Q: The target is holo-[acyl-carrier-protein] synthase from Pseudomonadota.

Target sequence: MIYGIGTDLVDIQRIKRMKSLDSFANKILGKLELEEYTCMNNLKAQYLGKQFAAKEAFVKALGTGFRNPIFPSDIEIIRNDLGQPEIVLSESAKSYVEDLGIIKSHVSLADESNHLIAFAVLET

Starting minibinder: GKYSIRSIDVFFSSDGKYLYVLTFFVDDGENLLKVKIFEYDKKTDKLTFLDEATIDVGKRVVLSFDEDKKKFIAR

A model of the two together, with the target as the first chain:
């Protein structure tokens, strides 16, 4: 059953115009994402925009937005060997989501002009 | 108008009972997500369409599916 489908759209220019990408990254990224981010030579703004859009889509699908016990760093978006995005939750976020009966989450990312697009599907 | 499919994601529900088809597309500059749900009959290997919904990408609208009514609900 579909518990929720949420979407988000991020204007990449908003990310590029930030005073410090590293400050934003430290605020929104989890440990695994920060490891990936710090190894990047370029396209950091595109990466951050994609990660943020996916995290937003996830909490929209959840129906809560970012609030205790789920903050942006609790929802990590990792790429598998095929480059496909997958959701990895912190232990506290995982417990919250499982208590709602959610057994699987899916995430998809796309680029369109100056926008980074995400949608998330939560399944019970 | 300009119509362009950007991605299609297809997956079964965890119990194998439903098939979901998610189409991200652009229609006259609007970013849209269409979601179709089918019921899968393992014995006949057939899909039966149940419902579909289209939402604007980036809006606060959230789709859920009411299994008893076989319909999407926007909230």

A: The structures and binding effects described here, however plausible, are computed rather than measured.

Q: What happens with Y to F at position 20 and G to N at position 58 of the binder?

A: Predicted affinity falls sharply. F20 still rests against target I2 but lacks the hydroxyl that bonded to the backbone of M1. In a binder loop, N58 loses glycine's backbone hydrogen bonds to target T7 and K60, perhaps because glycine adopts backbone shapes that others resist. Either edit could be responsible.

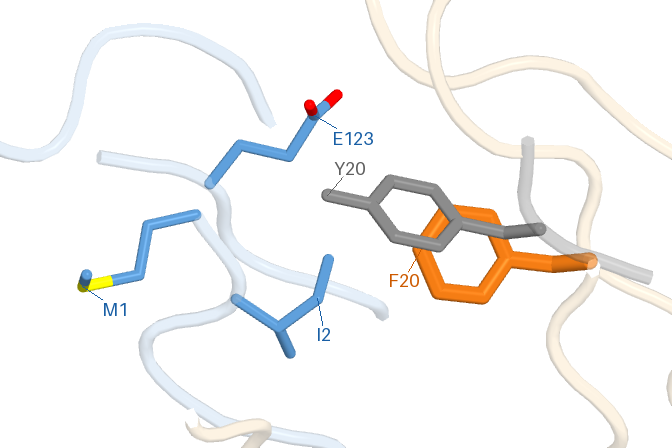
Y to F at position 20 near target M1, I2 and E123, with the old side chain gray, the new one orange and target residues blue. Each close-up shows one of several predicted models, with close polar atoms joined by dashes; the description keeps to bonds found in a majority of the models.

Q: And N to P at position 31 with G to E at position 58?

A: This mutant is predicted to bind worse than the reference, still the starting design. Proline keeps the contact with target L9, but E58 only grazes L9, and its bonds to T7 and K60 are gone. That repeated loss suggests glycine matters, though proline may also strain its strand.

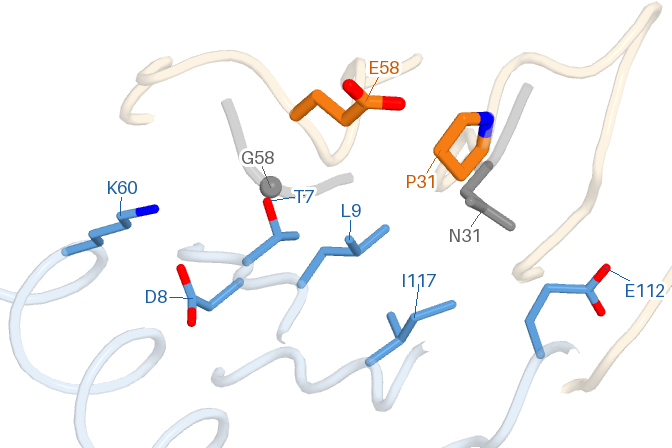
N to P at position 31 and G to E at position 58, near target T7, L9 and K60.

Q: What about L to W at position 63 and S to L at position 64?

A: The pair is predicted to destabilize the complex. W63 keeps its backbone pairing with target I5 and adds G4, while L64 settles against target Y3. However, binder V62 loses target G4 and A61, so the added bulk may displace this strand.

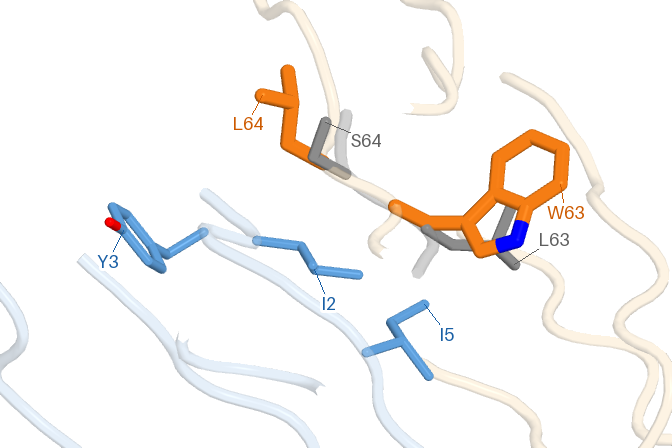
L to W at position 63 and S to L at position 64, beside target I2, Y3 and I5.

Q: How does S to N at position 13 fare with R to L at position 75?

A: Predicted affinity is far lower. N13 makes fuller contact with target E123, but leucine's side chain cannot replace arginine's hydrogen bond to the backbone of target Y3. Binder V62 again leaves target G4 and A61.

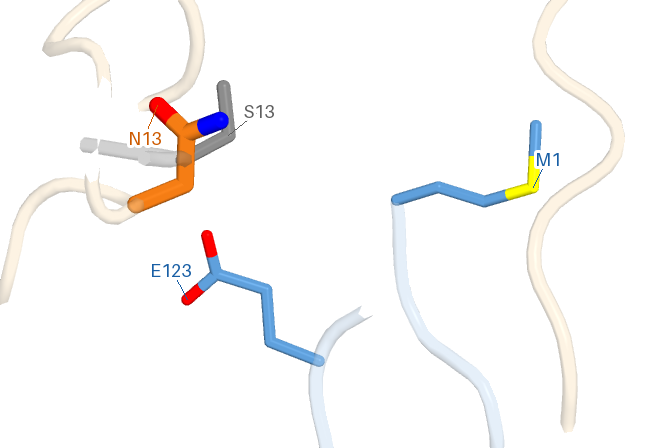
S to N at position 13, beside target M1 and E123.

Q: And S to E at position 13 with R to E at position 75?

A: The mutant underperforms in silico. E13 bonds to the backbone of target M1 but brings a negative charge near target E123, and E75 has no lasting contact. Both mutants lacking R75 lose the bond to target Y3, which suggests it is useful, though position 13 changes in both.

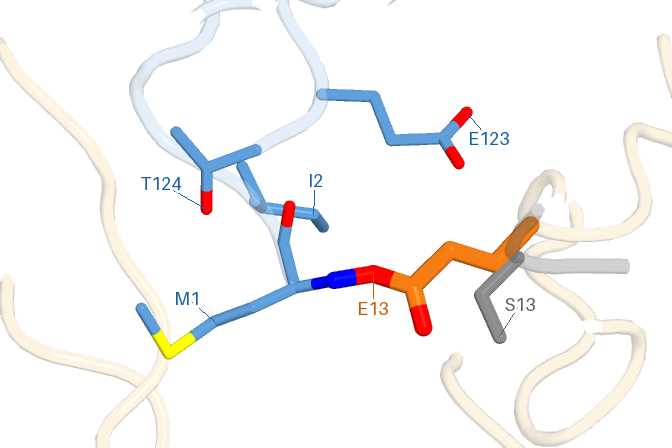
S to E at position 13, among target M1, I2, E123 and T124.

Q: What comes of Y to H at position 18 and K to S at position 59?

A: Predicted affinity rises, and this mutant becomes the reference. K59 only brushed target T7 and K60, whereas S59 makes a backbone hydrogen bond to K60. Removing a positive charge near that lysine may let the loop settle. Position 18 has no persistent contact either way, but an indirect contribution remains possible.

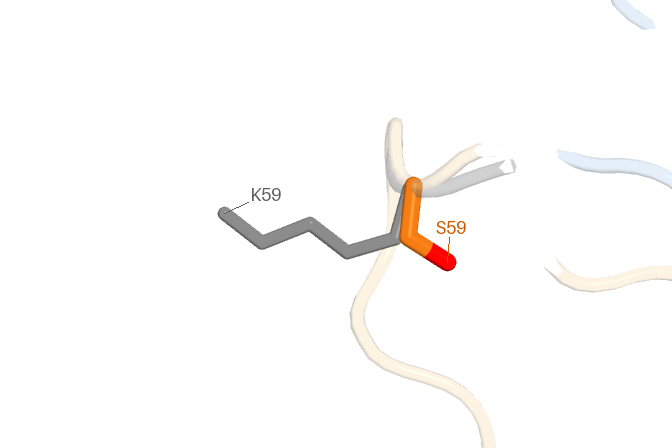
K to S at position 59, with no target residue near enough to draw.

Q: From there, what about V to A at position 57 and G to A at position 58?

A: They are predicted to destabilize the complex greatly. A57 gains a backbone bond to target T7 but gives up valine's hydrophobic contacts with L9, I117 and F119. Binder positions 58 and 59 both lose their backbone bonds to the target. The loop appears to need both nonpolar bulk and glycine's flexibility.

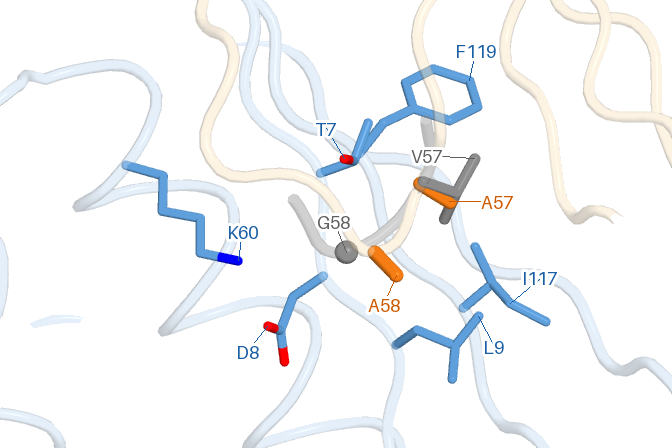
V to A at position 57 and G to A at position 58, near target T7, L9, K60, I117 and F119.

Q: And S to A at position 14 with S to E at position 59?

A: Predicted affinity is lower. A14 touches target K104 and keeps its backbone bond to E123, but without serine's hydroxyl the side-chain bond disappears. E59 loses the backbone bond to target K60, so an opposite charge is apparently no guarantee of engaging that lysine.

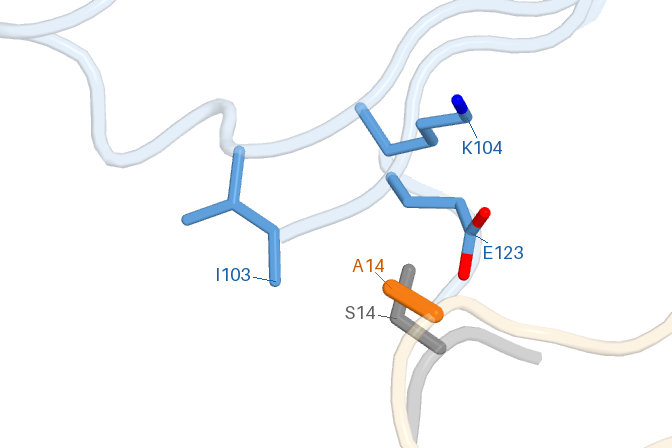
S to A at position 14, beside target I103, K104 and E123.

Q: What do D to E at position 9 and L to V at position 22 do?

A: The mutant is predicted to bind much worse. E9 preserves the hydrogen bond to target S108, and both new residues meet target F119. Meanwhile binder F24 and V57 lose F119, and F24 also leaves target E112. This reshuffling does not readily explain so large a drop.

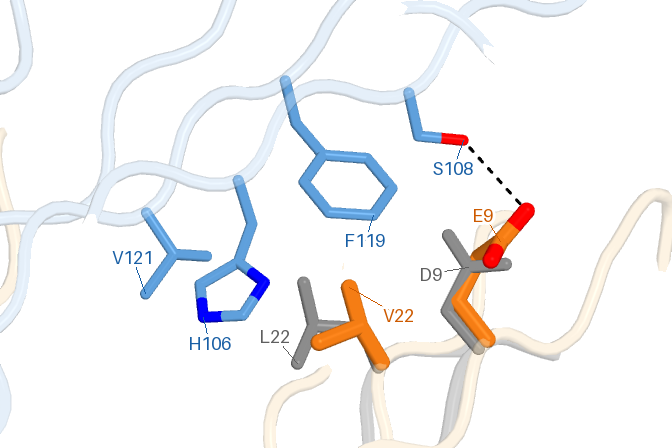
D to E at position 9 and L to V at position 22, near target H106, S108, F119 and V121.

Q: How about L to P at position 33 and D to L at position 66?

A: Predicted affinity falls steeply, and no reliable bound arrangement emerges. In the reference, L33 lies against target F119, while D66 has no stable partner on the target. Proline lacks the backbone NH used in strand pairing and may disrupt the binder's sheet, although the edits are not separated.

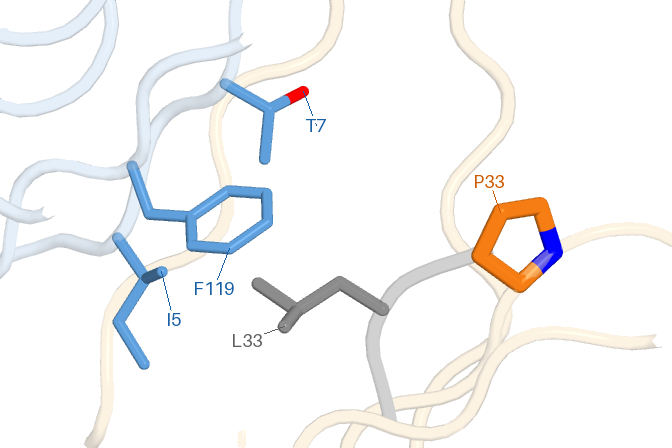
L to P at position 33, overlaid on the reference pose near target I5, T7 and F119.

Q: What about S to K at position 7 and N to F at position 31?

A: These edits are predicted to stabilize the complex, and both join the reference. S7 had no regular contact, whereas the longer lysine hydrogen-bonds to target S108 and the backbone of L109. N31 touched only target L9, while the phenylalanine ring also covers E112, H115 and I117. Both the polar reach and the broader packing plausibly help.

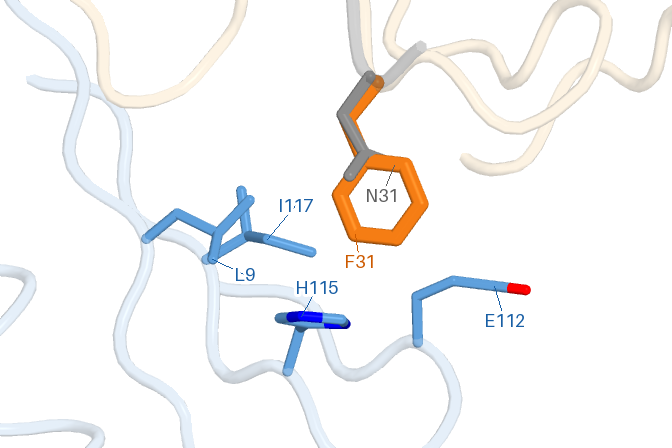
N to F at position 31, among target L9, E112, H115 and I117.

Q: And F to Y at position 11 with L to I at position 22?

A: Predicted affinity is essentially unchanged, so the reference stays. Y11 keeps target H106 but loses V121. Binder I22 and D9 pick up target F119 as F24 and V57 release it, so gains and losses may cancel.

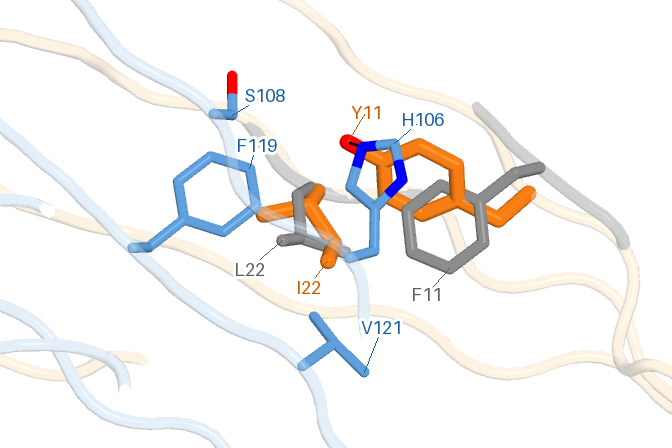
F to Y at position 11 and L to I at position 22, near target H106, S108, F119 and V121.

Q: What follows from F to H at position 31 and I to Q at position 55?

A: This mutant underperforms badly in silico. H31 hydrogen-bonds to target E112 but abandons L9, H115 and I117. I55 sat against target T7, whereas glutamine only skims I5 and T7. Polar replacements seem poorly suited to this largely nonpolar surface.

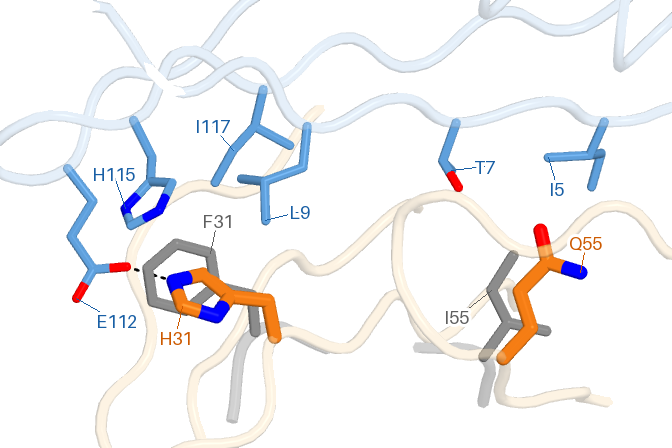
F to H at position 31 and I to Q at position 55, near target I5, T7, L9, E112, H115 and I117.

Q: And S to W at position 14 with Y to K at position 20?

A: Predicted affinity is much lower, and the binder cannot be placed with confidence. In the reference, S14 bonds to target E123 and Y20 leans on target I2. Tryptophan may crowd the first site, and lysine may be a poor substitute for a ring at the second.

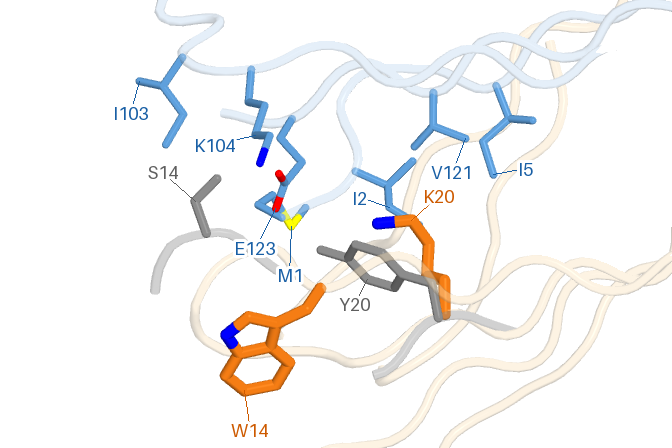
S to W at position 14 and Y to K at position 20, overlaid on the reference pose near target M1, I2, K104 and E123.

Q: What about L to K at position 33 and I to E at position 37?

A: The mutant is predicted to bind far worse, again without a trustworthy bound structure. L33 contacted target F119, and I37 lightly touched target I2. Charges beside these nonpolar residues would probably be costly to bury.

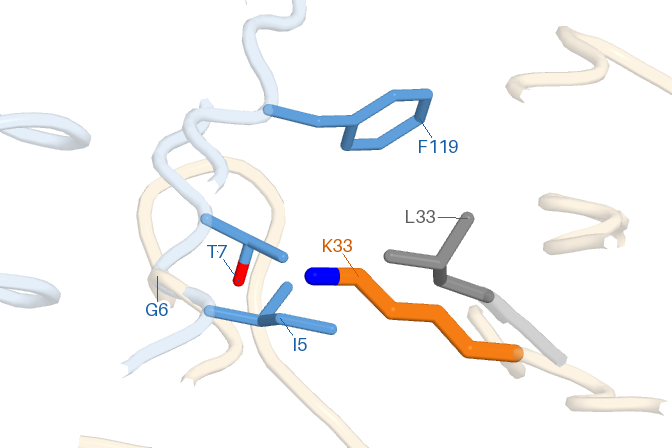
L to K at position 33, overlaid on the reference pose near target I5, G6, T7 and F119.

Q: How do R to I at position 6 and F to L at position 24 fare?

A: The mutant outperforms the reference in silico and replaces it. I6 still touches target E112 but loses arginine's salt bridge. L24 retains target I117 while giving up A110, E112 and F119. Elsewhere, binder D9 and L22 gain target F119, binder L33 gains T7, and binder V57 loses I117 and F119. Smaller side chains may let the sheet seat differently, but the contacts alone do not explain the gain.

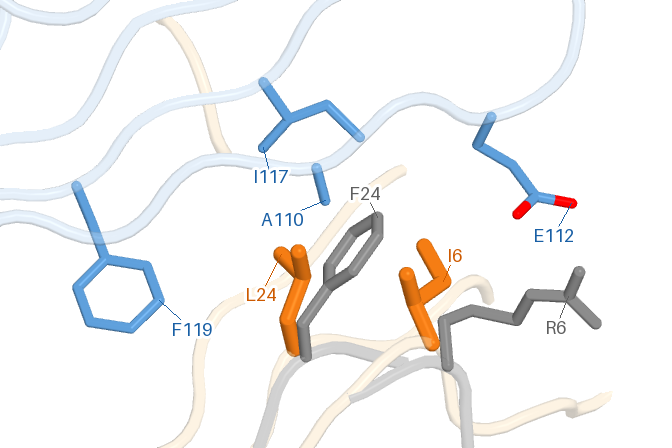
R to I at position 6 and F to L at position 24, near target A110, E112, I117 and F119.

Q: Which design is best overall?

A: That mutant, which carries I6, K7, H18, L24, F31 and S59. Its predicted affinity is far higher than the starting design's, and its interface is modelled with confidence.

Final sequence: GKYSIIKIDVFFSSDGKHLYVLTLFVDDGEFLLKVKIFEYDKKTDKLTFLDEATIDVGSRVVLSFDEDKKKFIAR

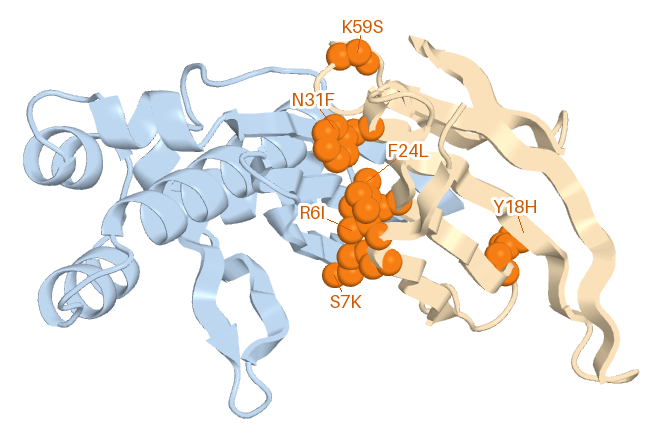
The final complex, with the target pale blue, the binder pale orange and side chains that differ from the start as orange spheres.

Q: What does this target want from a binder?

A: The predictions favor nonpolar coverage of the target's strands. That means phenylalanine at binder position 31 over target L9, H115 and I117, leucines at 22, 24 and 33 around target I117 and F119, isoleucine at 55 against target I5 and T7, and an aromatic ring at 11 against target H106.

They also favor well-placed hydrogen bonds: binder K7 and D9 to target S108, binder S14 and Y20 to target E123, and binder R75 to the backbone of target Y3. The binder's backbone contributes through L63 and F65, paired with target I5 and I2, and through the small residues G58 and S59 beside target K60. The salt bridge to target E112 appears dispensable.

The predictions argue against replacing G58, shrinking V57, adding bulk at 14 or 63, putting proline or a charge at 33, and making 31 and 55 polar. Because every mutant combines two edits, these preferences for individual positions remain inferences.